The target is an ABM domain-containing protein from Oscillospiraceae.

Target sequence: MLLLSVKYTARPGGGEKFVREITDSGILDAVRAEDGCISYDYYFSAESPDTVLLIEKWASPEQQEAHIQSAHMAELMNIKEKYILNTAVEKVVL

Starting binder sequence: SLEEMRKKAKAEVPEKLKDKVELEVERDKSDGLIHITIYLTSDDVSAQDKYYLMMKLALAGFVVRMEYRKKKR

Folding the sequences together gives this model.
């Protein structure tokens, strides 16, 4: 199992808009339906709502790599560019 | 060593991006992990390439962040 922590810093007011747009467009459902996607969940920081955390769980690194290359991920990346100023990524080792 | 980790990190950069990014590699004393800051020195890097590079480095065990920097020399 692969567990990734992705932290986004959004433009002011952009954190909620980002998550809403990827939800309303159907992209989030498409990601969650991918082979090997165990979960793909967004969270807002209680103290800074434009700080958005994504926790991704994949059955294997190979399936996460296929996810990165998908067409709906390219669409997600375009939406991200509208709202997100900074991204930080780390693998969570259990 | 830090120099070995810097070489390892540079090896993960795709050839098409090597002249468009710079890597700053540091050992963070608070968590004991190797942190990488990716500086974009070009504005023609696709969003997908940015994400791919971040994920490759994260999977190699680095803590990764990306910043935009205009290169001045």
């Amino acid at each position: 199992m692969l567990l990734l922590s992705v932290k986004y810093t959004a433009r002011p007011g952009g954190g909620e808009k980002f998550v809403r747009e990827i939800t309303d467009s159907g992209i989030l459902d498409a990601v969650r339906a991918e082979d090997g996607c165990i979960s793909y969940d967004y969270y807002f920081s209680a103290e800074s709502p434009d700080t958005v955390l994504l926790i991704e769980k994949w059955a294997s690194p190979e399936q996460q790599e296929a996810h990165i290359q998908s067409a709906h991920m390219a669409e997600l990346m375009n939406i991200k560019e509208k709202y997100i100023l900074n991204t930080a990524v780390e693998k969570v080792v259990l | 060593s830090l120099e070995e980790m810097r070489k390892k990190a540079k090896a993960e950069v795709p050839e098409k991006l090597k002249d468009k990014v710079e890597l700053e590699v540091e050992r963070d004393k608070s968590d004991g992990l190797i942190h990488i800051t990716i500086y974009l020195t070009s504005d023609d890097v696709s969003a997908q390439d940015k994400y791919y590079l971040m994920m490759k480095l994260a999977l190699a065990g680095f803590v990764v962040r990306m910043e935009y920097r205009k290169k001045k020399r």

All structures and all effects of sequence changes described here are computed, not measured.

## Step 1

Tighter or looser binding after changing the binder's Tyr52 to His and Arg65 to Thr?

Prediction: Neither, really, so the starting design remains the parent sequence. On the binder's second helix, His52 rests against target Ile68 as tyrosine did. On its third strand, Thr65 only grazes target Thr87 and Ala88, much like arginine, and also brushes Asn86.

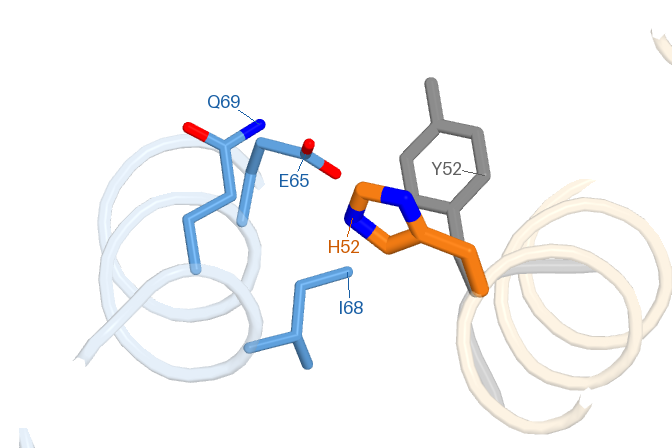
Tyr52 to His near target Glu65, Ile68 and Gln69, with the old side chain gray, the new one orange and target residues blue. Here and below, any dashes link polar atoms that lie close in one sampled model; the discussion ignores those that don't recur across predictions.

## Step 2

Is complex formation favoured or disfavoured by Gln48 to Leu and Met54 to Leu?

Prediction: Neither, and the parent sequence stays. Both sites lie on the second helix. Leu48 gives up glutamine's hydrogen bond to the backbone of target Ile68 and only skims Ile68 and Met77. Leu54 preserves methionine's nonpolar contact with target Thr87 and Val89.

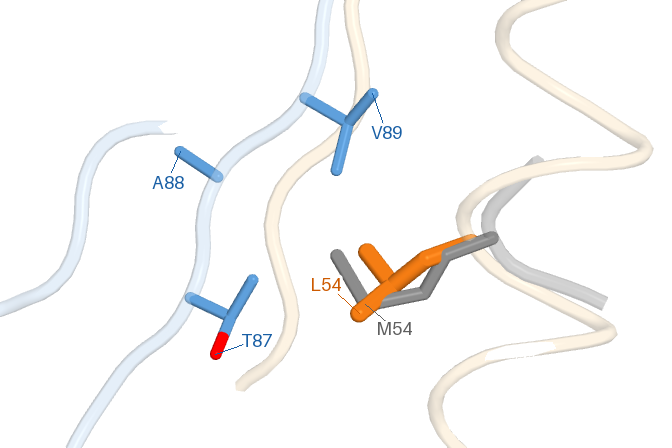
Met54 to Leu beside target Thr87, Ala88 and Val89.

## Step 3

Would one anticipate weaker binding with Leu59 to Asp and Arg65 to Pro?

Prediction: Yes, weaker, and the pair is dropped. Leu59, on the second helix, lay against target Leu2 and made a backbone hydrogen bond to Lys91. The variant has no reliable placement, but aspartate may be unwelcome beside leucine, and proline, lacking a backbone NH, could disturb the third strand.

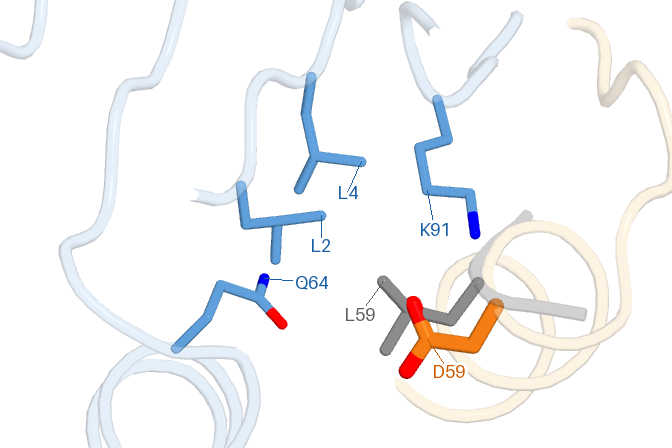
Leu59 to Asp, laid onto the earlier design's pose, near target Leu2, Leu4, Gln64 and Lys91.

## Step 4

On a budget that covers only improved binders, do Lys50 to Leu and Ala58 to Leu qualify?

Prediction: They don't; binding drops sharply. In the second helix, Lys50 formed a salt bridge with target Glu81, and Ala58 sat against target Val89 and Glu90. No dependable complex emerges. Leucine cannot replace the charge at 50 and may be too bulky at 58.

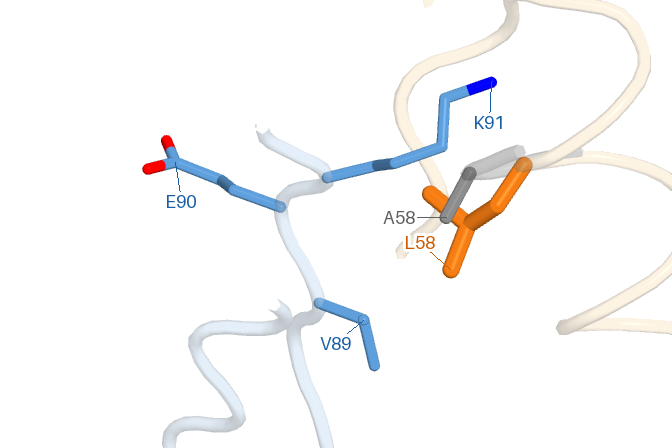
Ala58 to Leu beside target Val89, Glu90 and Lys91.

## Step 5

Following Tyr51 to Lys and Leu59 to Ile, how does the binder compare with the parent sequence?

Prediction: It binds worse and is set aside. Tyr51, on the second helix, hydrogen-bonded to target Glu56 and nestled among Ile68, Met73 and Met77. The new arrangement is uncertain, but lysine seems a poor match for that oily patch. Isoleucine may also alter the contact with target Leu2.

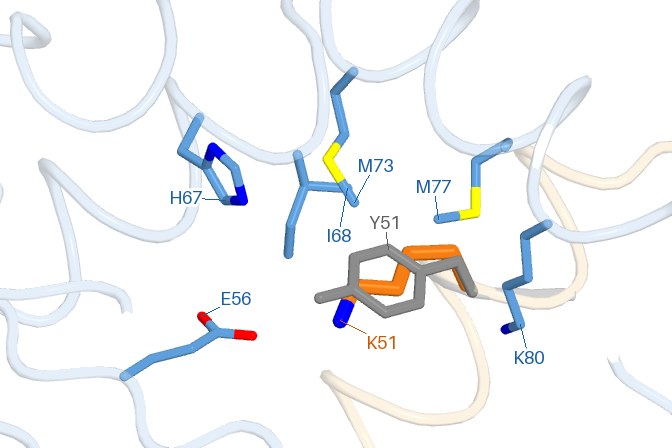
Tyr51 to Lys, laid onto the earlier design's pose, among target Glu56, His67, Ile68, Met73, Met77 and Lys80.

## Step 6

Tighter or looser binding after Gln48 to Leu and Leu59 to Val?

Prediction: Tighter, and this becomes the parent sequence. Leu48 trades the hydrogen bond to target Ile68 for nonpolar contact with Met73 and Ala74. Val59 leaves target Leu2 but retains the backbone bond to Lys91. Binder Lys56 gains a salt bridge with target Glu65, while binder Tyr51 lets go of Glu56. Leu48 brought no gain in step 2, so its value may depend on the accompanying substitution.

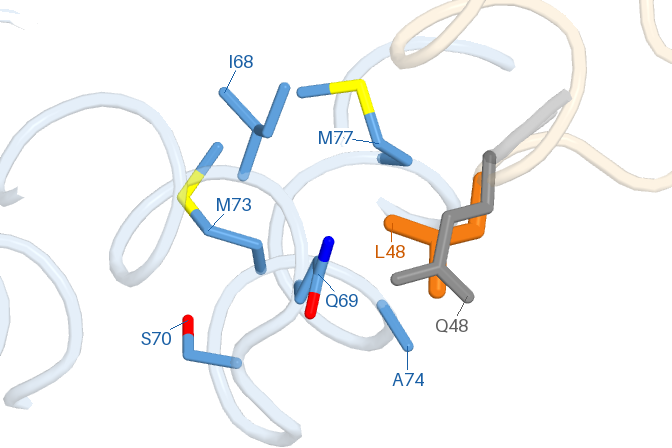
Gln48 to Leu near target Ile68, Gln69, Ser70, Met73, Ala74 and Met77.

## Step 7

Is complex formation favoured or disfavoured by Arg65 to Gly and Tyr68 to Trp?

Prediction: Disfavoured, so neither is kept. Gly65 loses a faint contact with target Ala88, and binder position 68, on the same strand, has no lasting contact with either ring. The contacts explain little, though glycine's flexibility may destabilize the strand.

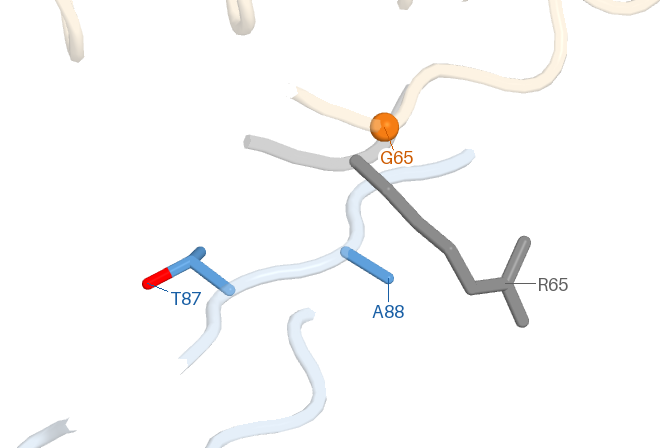
Arg65 to Gly beside target Thr87 and Ala88.

## Step 8

Would one anticipate weaker binding with Met54 to Lys and Tyr68 to Lys?

Prediction: Yes, and the parent sequence stands. Methionine's packing against target Thr87 and Val89 gives way to a positive charge near target Lys80, which probably repels it. Binder position 68 still makes no consistent contact. Binder Lys50 loses its salt bridge to Glu81, although Tyr52 now meets target Glu65 and Val59 meets Leu2.

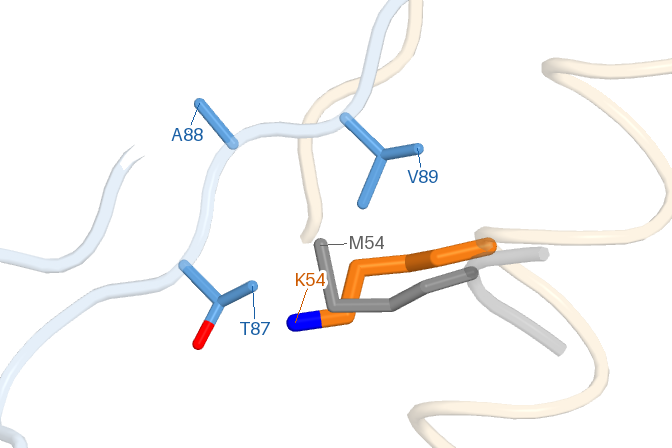
Met54 to Lys beside target Thr87, Ala88 and Val89.

## Step 9

If only improved binders are worth making, do Ala47 to Leu and Lys56 to Leu qualify?

Prediction: They don't; binding falls steeply. Near the start of the second helix, Leu47 touches target Met77 and Glu81 as alanine did. Leu56 forfeits the salt bridge with target Glu65, and binder Lys50 loses its own with Glu81. New packing by binder Tyr52 and Val59 apparently cannot compensate.

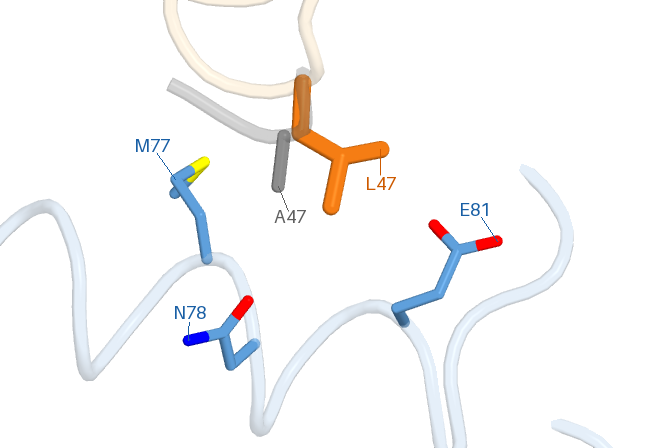
Ala47 to Leu beside target Met77, Asn78 and Glu81.

## Step 10

Following Tyr51 to Phe and Arg65 to Gln, how does the binder compare with the parent sequence?

Prediction: It binds worse, and both are discarded. Phe51 still sits among target Ile68, Met73 and Met77, but lacks the hydroxyl and the hydrogen bond that Tyr51 makes to target His67 in this parent. The salt bridge from binder Lys50 also goes. These polar losses may outweigh Gln65's firmer contact with target Ala88.

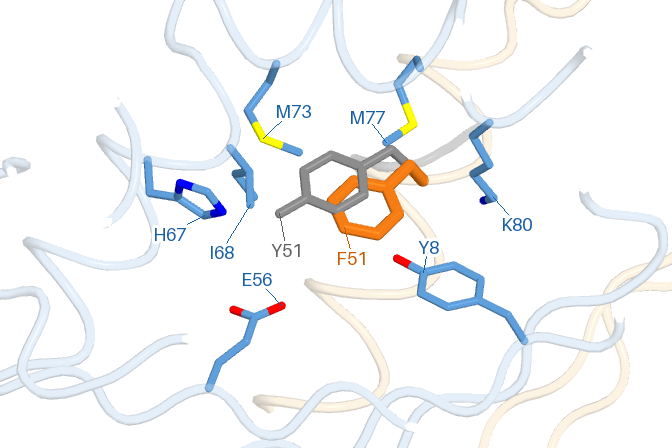
Tyr51 to Phe among target Tyr8, Glu56, His67, Ile68, Met73, Met77 and Lys80.

## Step 11

Tighter or looser binding after Ala58 to Asp and Glu67 to Phe?

Prediction: Much looser, so the parent sequence stays. The variant finds no convincing position on the target. Glu67, on the binder's third strand, had no stable contact to lose. Suspicion therefore falls on Asp58, which would put extra bulk and negative charge against target Val89 and Glu90.

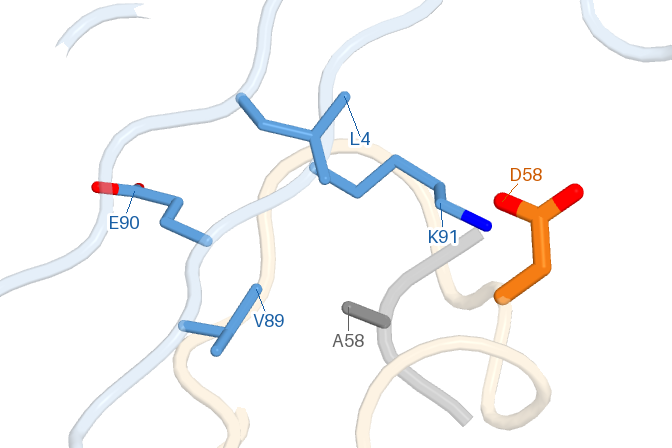
Ala58 to Asp near target Leu4, Val89, Glu90 and Lys91.

## Step 12

Is complex formation favoured or disfavoured by Ala58 to Leu and Val63 to Tyr?

Prediction: Strongly disfavoured, and the pair is dropped. Val63, on the third strand, lay against target Glu90, as did Ala58. Enlarging both leaves no trustworthy complex. Each variant with a larger residue at 58 has fared this way, suggesting little room there, though none changes that position alone.

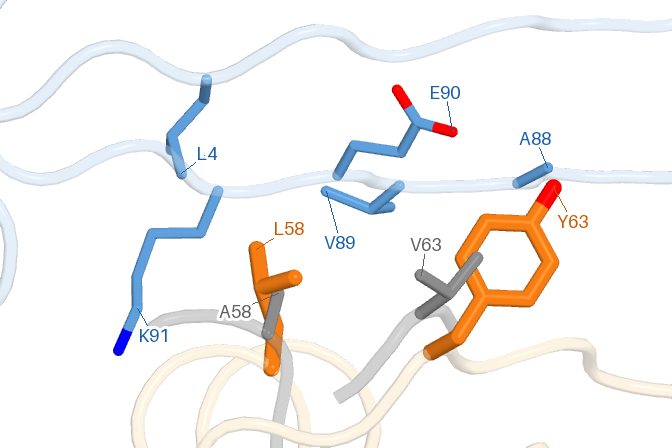
Ala58 to Leu and Val63 to Tyr near target Leu4, Ala88, Val89, Glu90 and Lys91.

## Step 13

Would one anticipate weaker binding with Phe62 to Arg and Met66 to Gln?

Prediction: Yes, far weaker; neither is retained. Loop residue 62 merely brushes the target either way, and on the third strand Gln66 turns a light touch into a backbone hydrogen bond with target Thr87. Binder Met55 and Ala58 replace Val59 as partners of target Lys91, and Leu48 leaves target Met73. These shifts do not readily explain so large a loss.

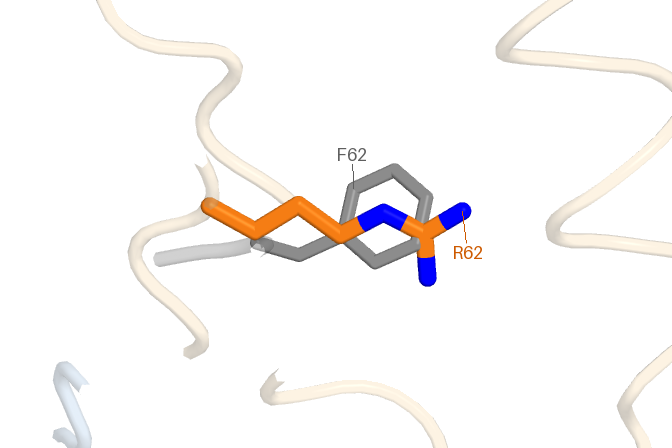
Phe62 to Arg, with no target residue close enough to be drawn.

## Step 14

With a budget only for gains in binding, do Ala47 to Met and Leu48 to Asp qualify?

Prediction: They don't; binding goes down a long way. Ala47 met target Met77 and Glu81, and Leu48 covered Met73 and Ala74. The variant cannot be placed with confidence. Methionine may crowd the first site, while aspartate would bring charge to a nonpolar surface.

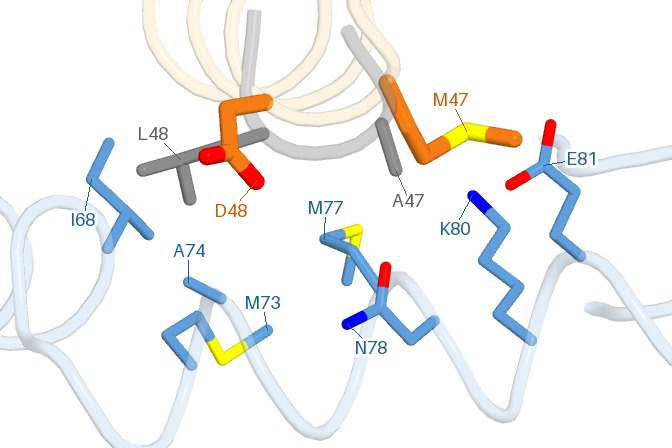
Ala47 to Met and Leu48 to Asp near target Ile68, Met73, Ala74, Met77, Asn78, Lys80 and Glu81.

## Step 15

Following Tyr52 to His and Val63 to Phe, how does the binder compare with the parent sequence?

Prediction: It binds better and takes over as the parent sequence. His52 stays against target Ile68 and hydrogen-bonds to its backbone, replacing tyrosine's bond to Glu65. Phe63 reaches target Ala88 as well as Glu90, while binder Leu48 slips off Met73. His52 gave no gain in step 1, so the broader ring contact at 63 or the changed background may matter.

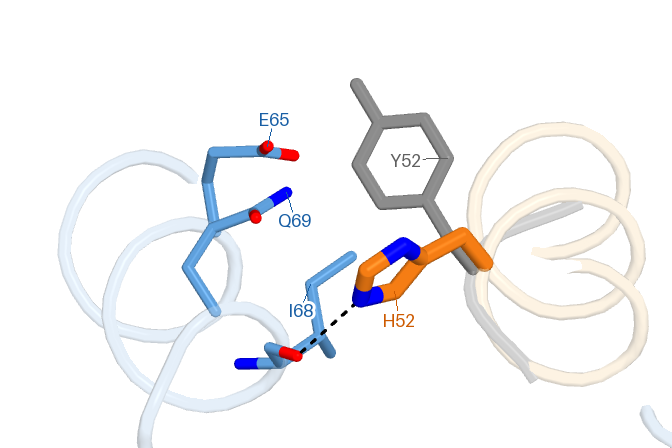
Tyr52 to His near target Glu65, Ile68 and Gln69.

## Step 16

Tighter or looser binding after Leu48 to Phe and Val59 to Gln?

Prediction: Much looser, and both are rejected. Position 48 moves from target Ala74 to Ile68 and Gln69. Gln59 keeps the bond to target Lys91, touches Leu2 and hydrogen-bonds to Gln64, and binder Met66 pairs with Thr87. However, binder Tyr51 loses target His67, and His52 switches from the Ile68 backbone to Glu65. The larger side chains may unseat the helix despite their new contacts.

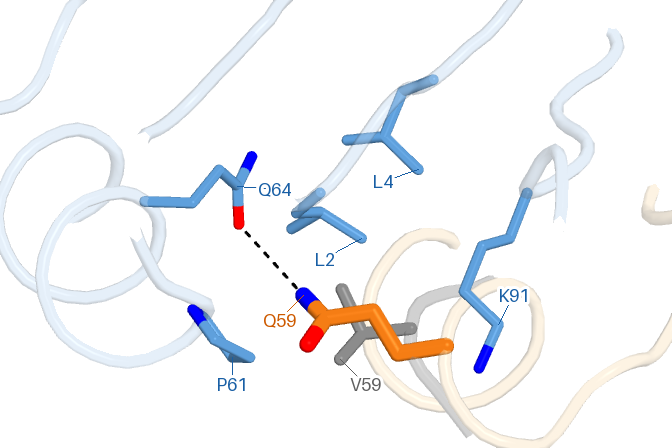
Val59 to Gln near target Leu2, Leu4, Pro61, Gln64 and Lys91.

## Step 17

Is complex formation favoured or disfavoured by Leu48 to His and Arg65 to His?

Prediction: Disfavoured; the parent sequence is unchanged. His48 leaves target Ala74 and bonds to the Ile68 backbone, seemingly displacing binder His52, which turns to Glu65. Binder Tyr51 swaps target His67 for Tyr8. Arg65 packed against target Ala88 in this parent, but His65 only grazes it, and Phe63 loses it too.

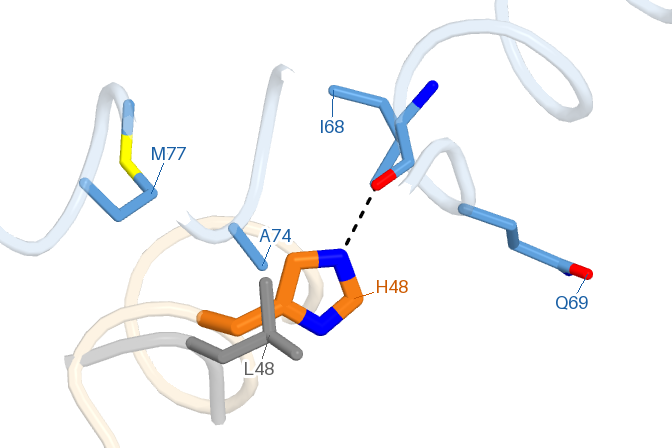
Leu48 to His near target Ile68, Gln69, Ala74 and Met77.

## Step 18

Would one anticipate weaker binding with Leu48 to Asp and Arg65 to Met?

Prediction: Yes, much weaker, so neither is carried forward. The old side chains rested on target Ala74 and Ala88 respectively, and the variant has no credible binding arrangement. Asp48 is shared with step 14, which makes its charge the likelier cause, without clearing Met65.

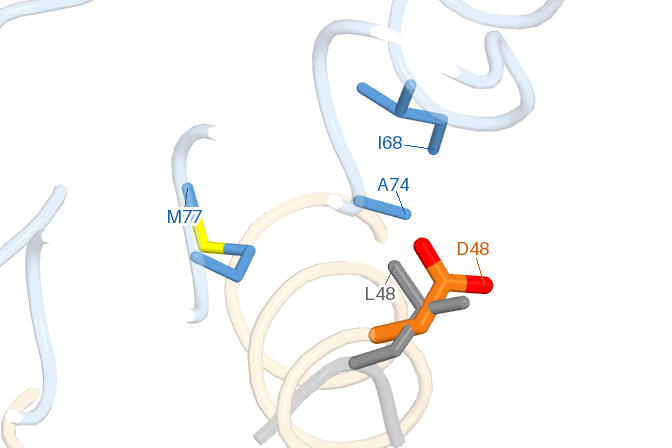
Leu48 to Asp near target Ile68, Ala74 and Met77.

## Step 19

If only better binders are affordable, do Ala47 to Pro and Arg65 to Thr qualify?

Prediction: They qualify; binding goes up, and both are kept. Pro47 retains contact with target Met77 and Glu81, and Thr65 with Ala88, so new partners do not explain the gain. Proline often suits the first turn of a helix and threonine favours strands, so either could help hold the binder in shape.

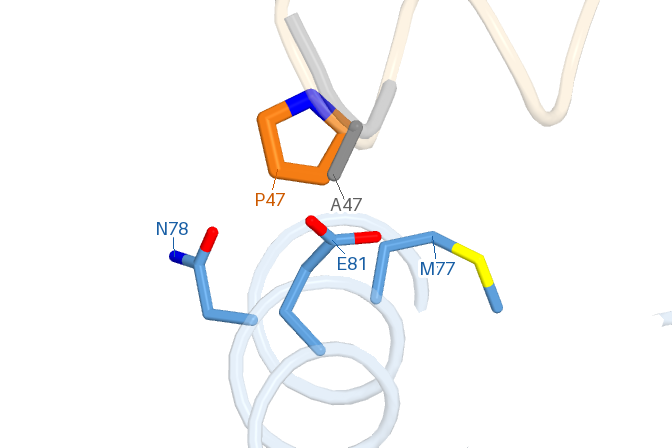
Ala47 to Pro beside target Met77, Asn78 and Glu81.

## What this target wants

The best design combines the substitutions of steps 6, 15 and 19, and is predicted to bind far better than the starting design.

Final binder sequence: SLEEMRKKAKAEVPEKLKDKVELEVERDKSDGLIHITIYLTSDDVSPLDKYHLMMKLAVAGFFVTMEYRKKKR

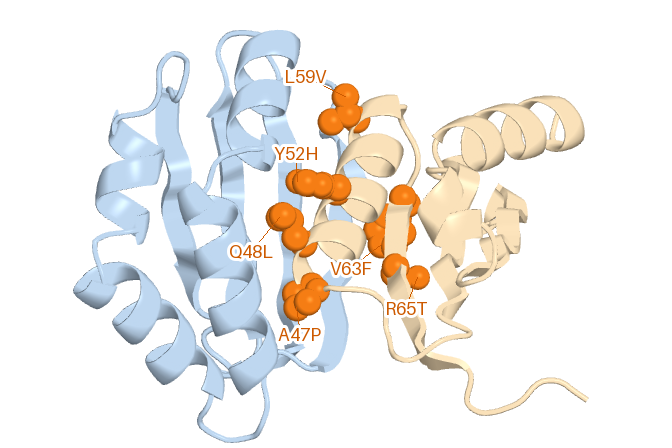
The whole final complex, with the target pale blue, the binder pale orange and side chains that differ from the start as orange spheres.

The predictions favour a largely nonpolar helix face with a few polar anchors. Binder Tyr51 covers target Ile68, Met73 and Met77 and hydrogen-bonds to His67, while His52 bonds to the Ile68 backbone. Met54 and Met55 supply nonpolar contact with target Thr87, Val89 and Ile68. Lys50 and Lys56 pair with target Glu81 and Glu65.

Compact residues are favoured at binder positions 47 (proline), 58 (alanine) and 59 (valine), with leucine at 48 against target Ala74. On the strand, Val64 pairs its backbone with target Val89, flanked by Phe63 and Thr65, both against Ala88.

Because substitutions came in pairs, individual blame is tentative. Still, the predictions argue against enlarging position 58, long side chains at 47, aspartate or rings at 48, and polar residues at 59. They also discourage lysine at 54, glycine or proline at 65, replacing Tyr51, and giving up either salt bridge.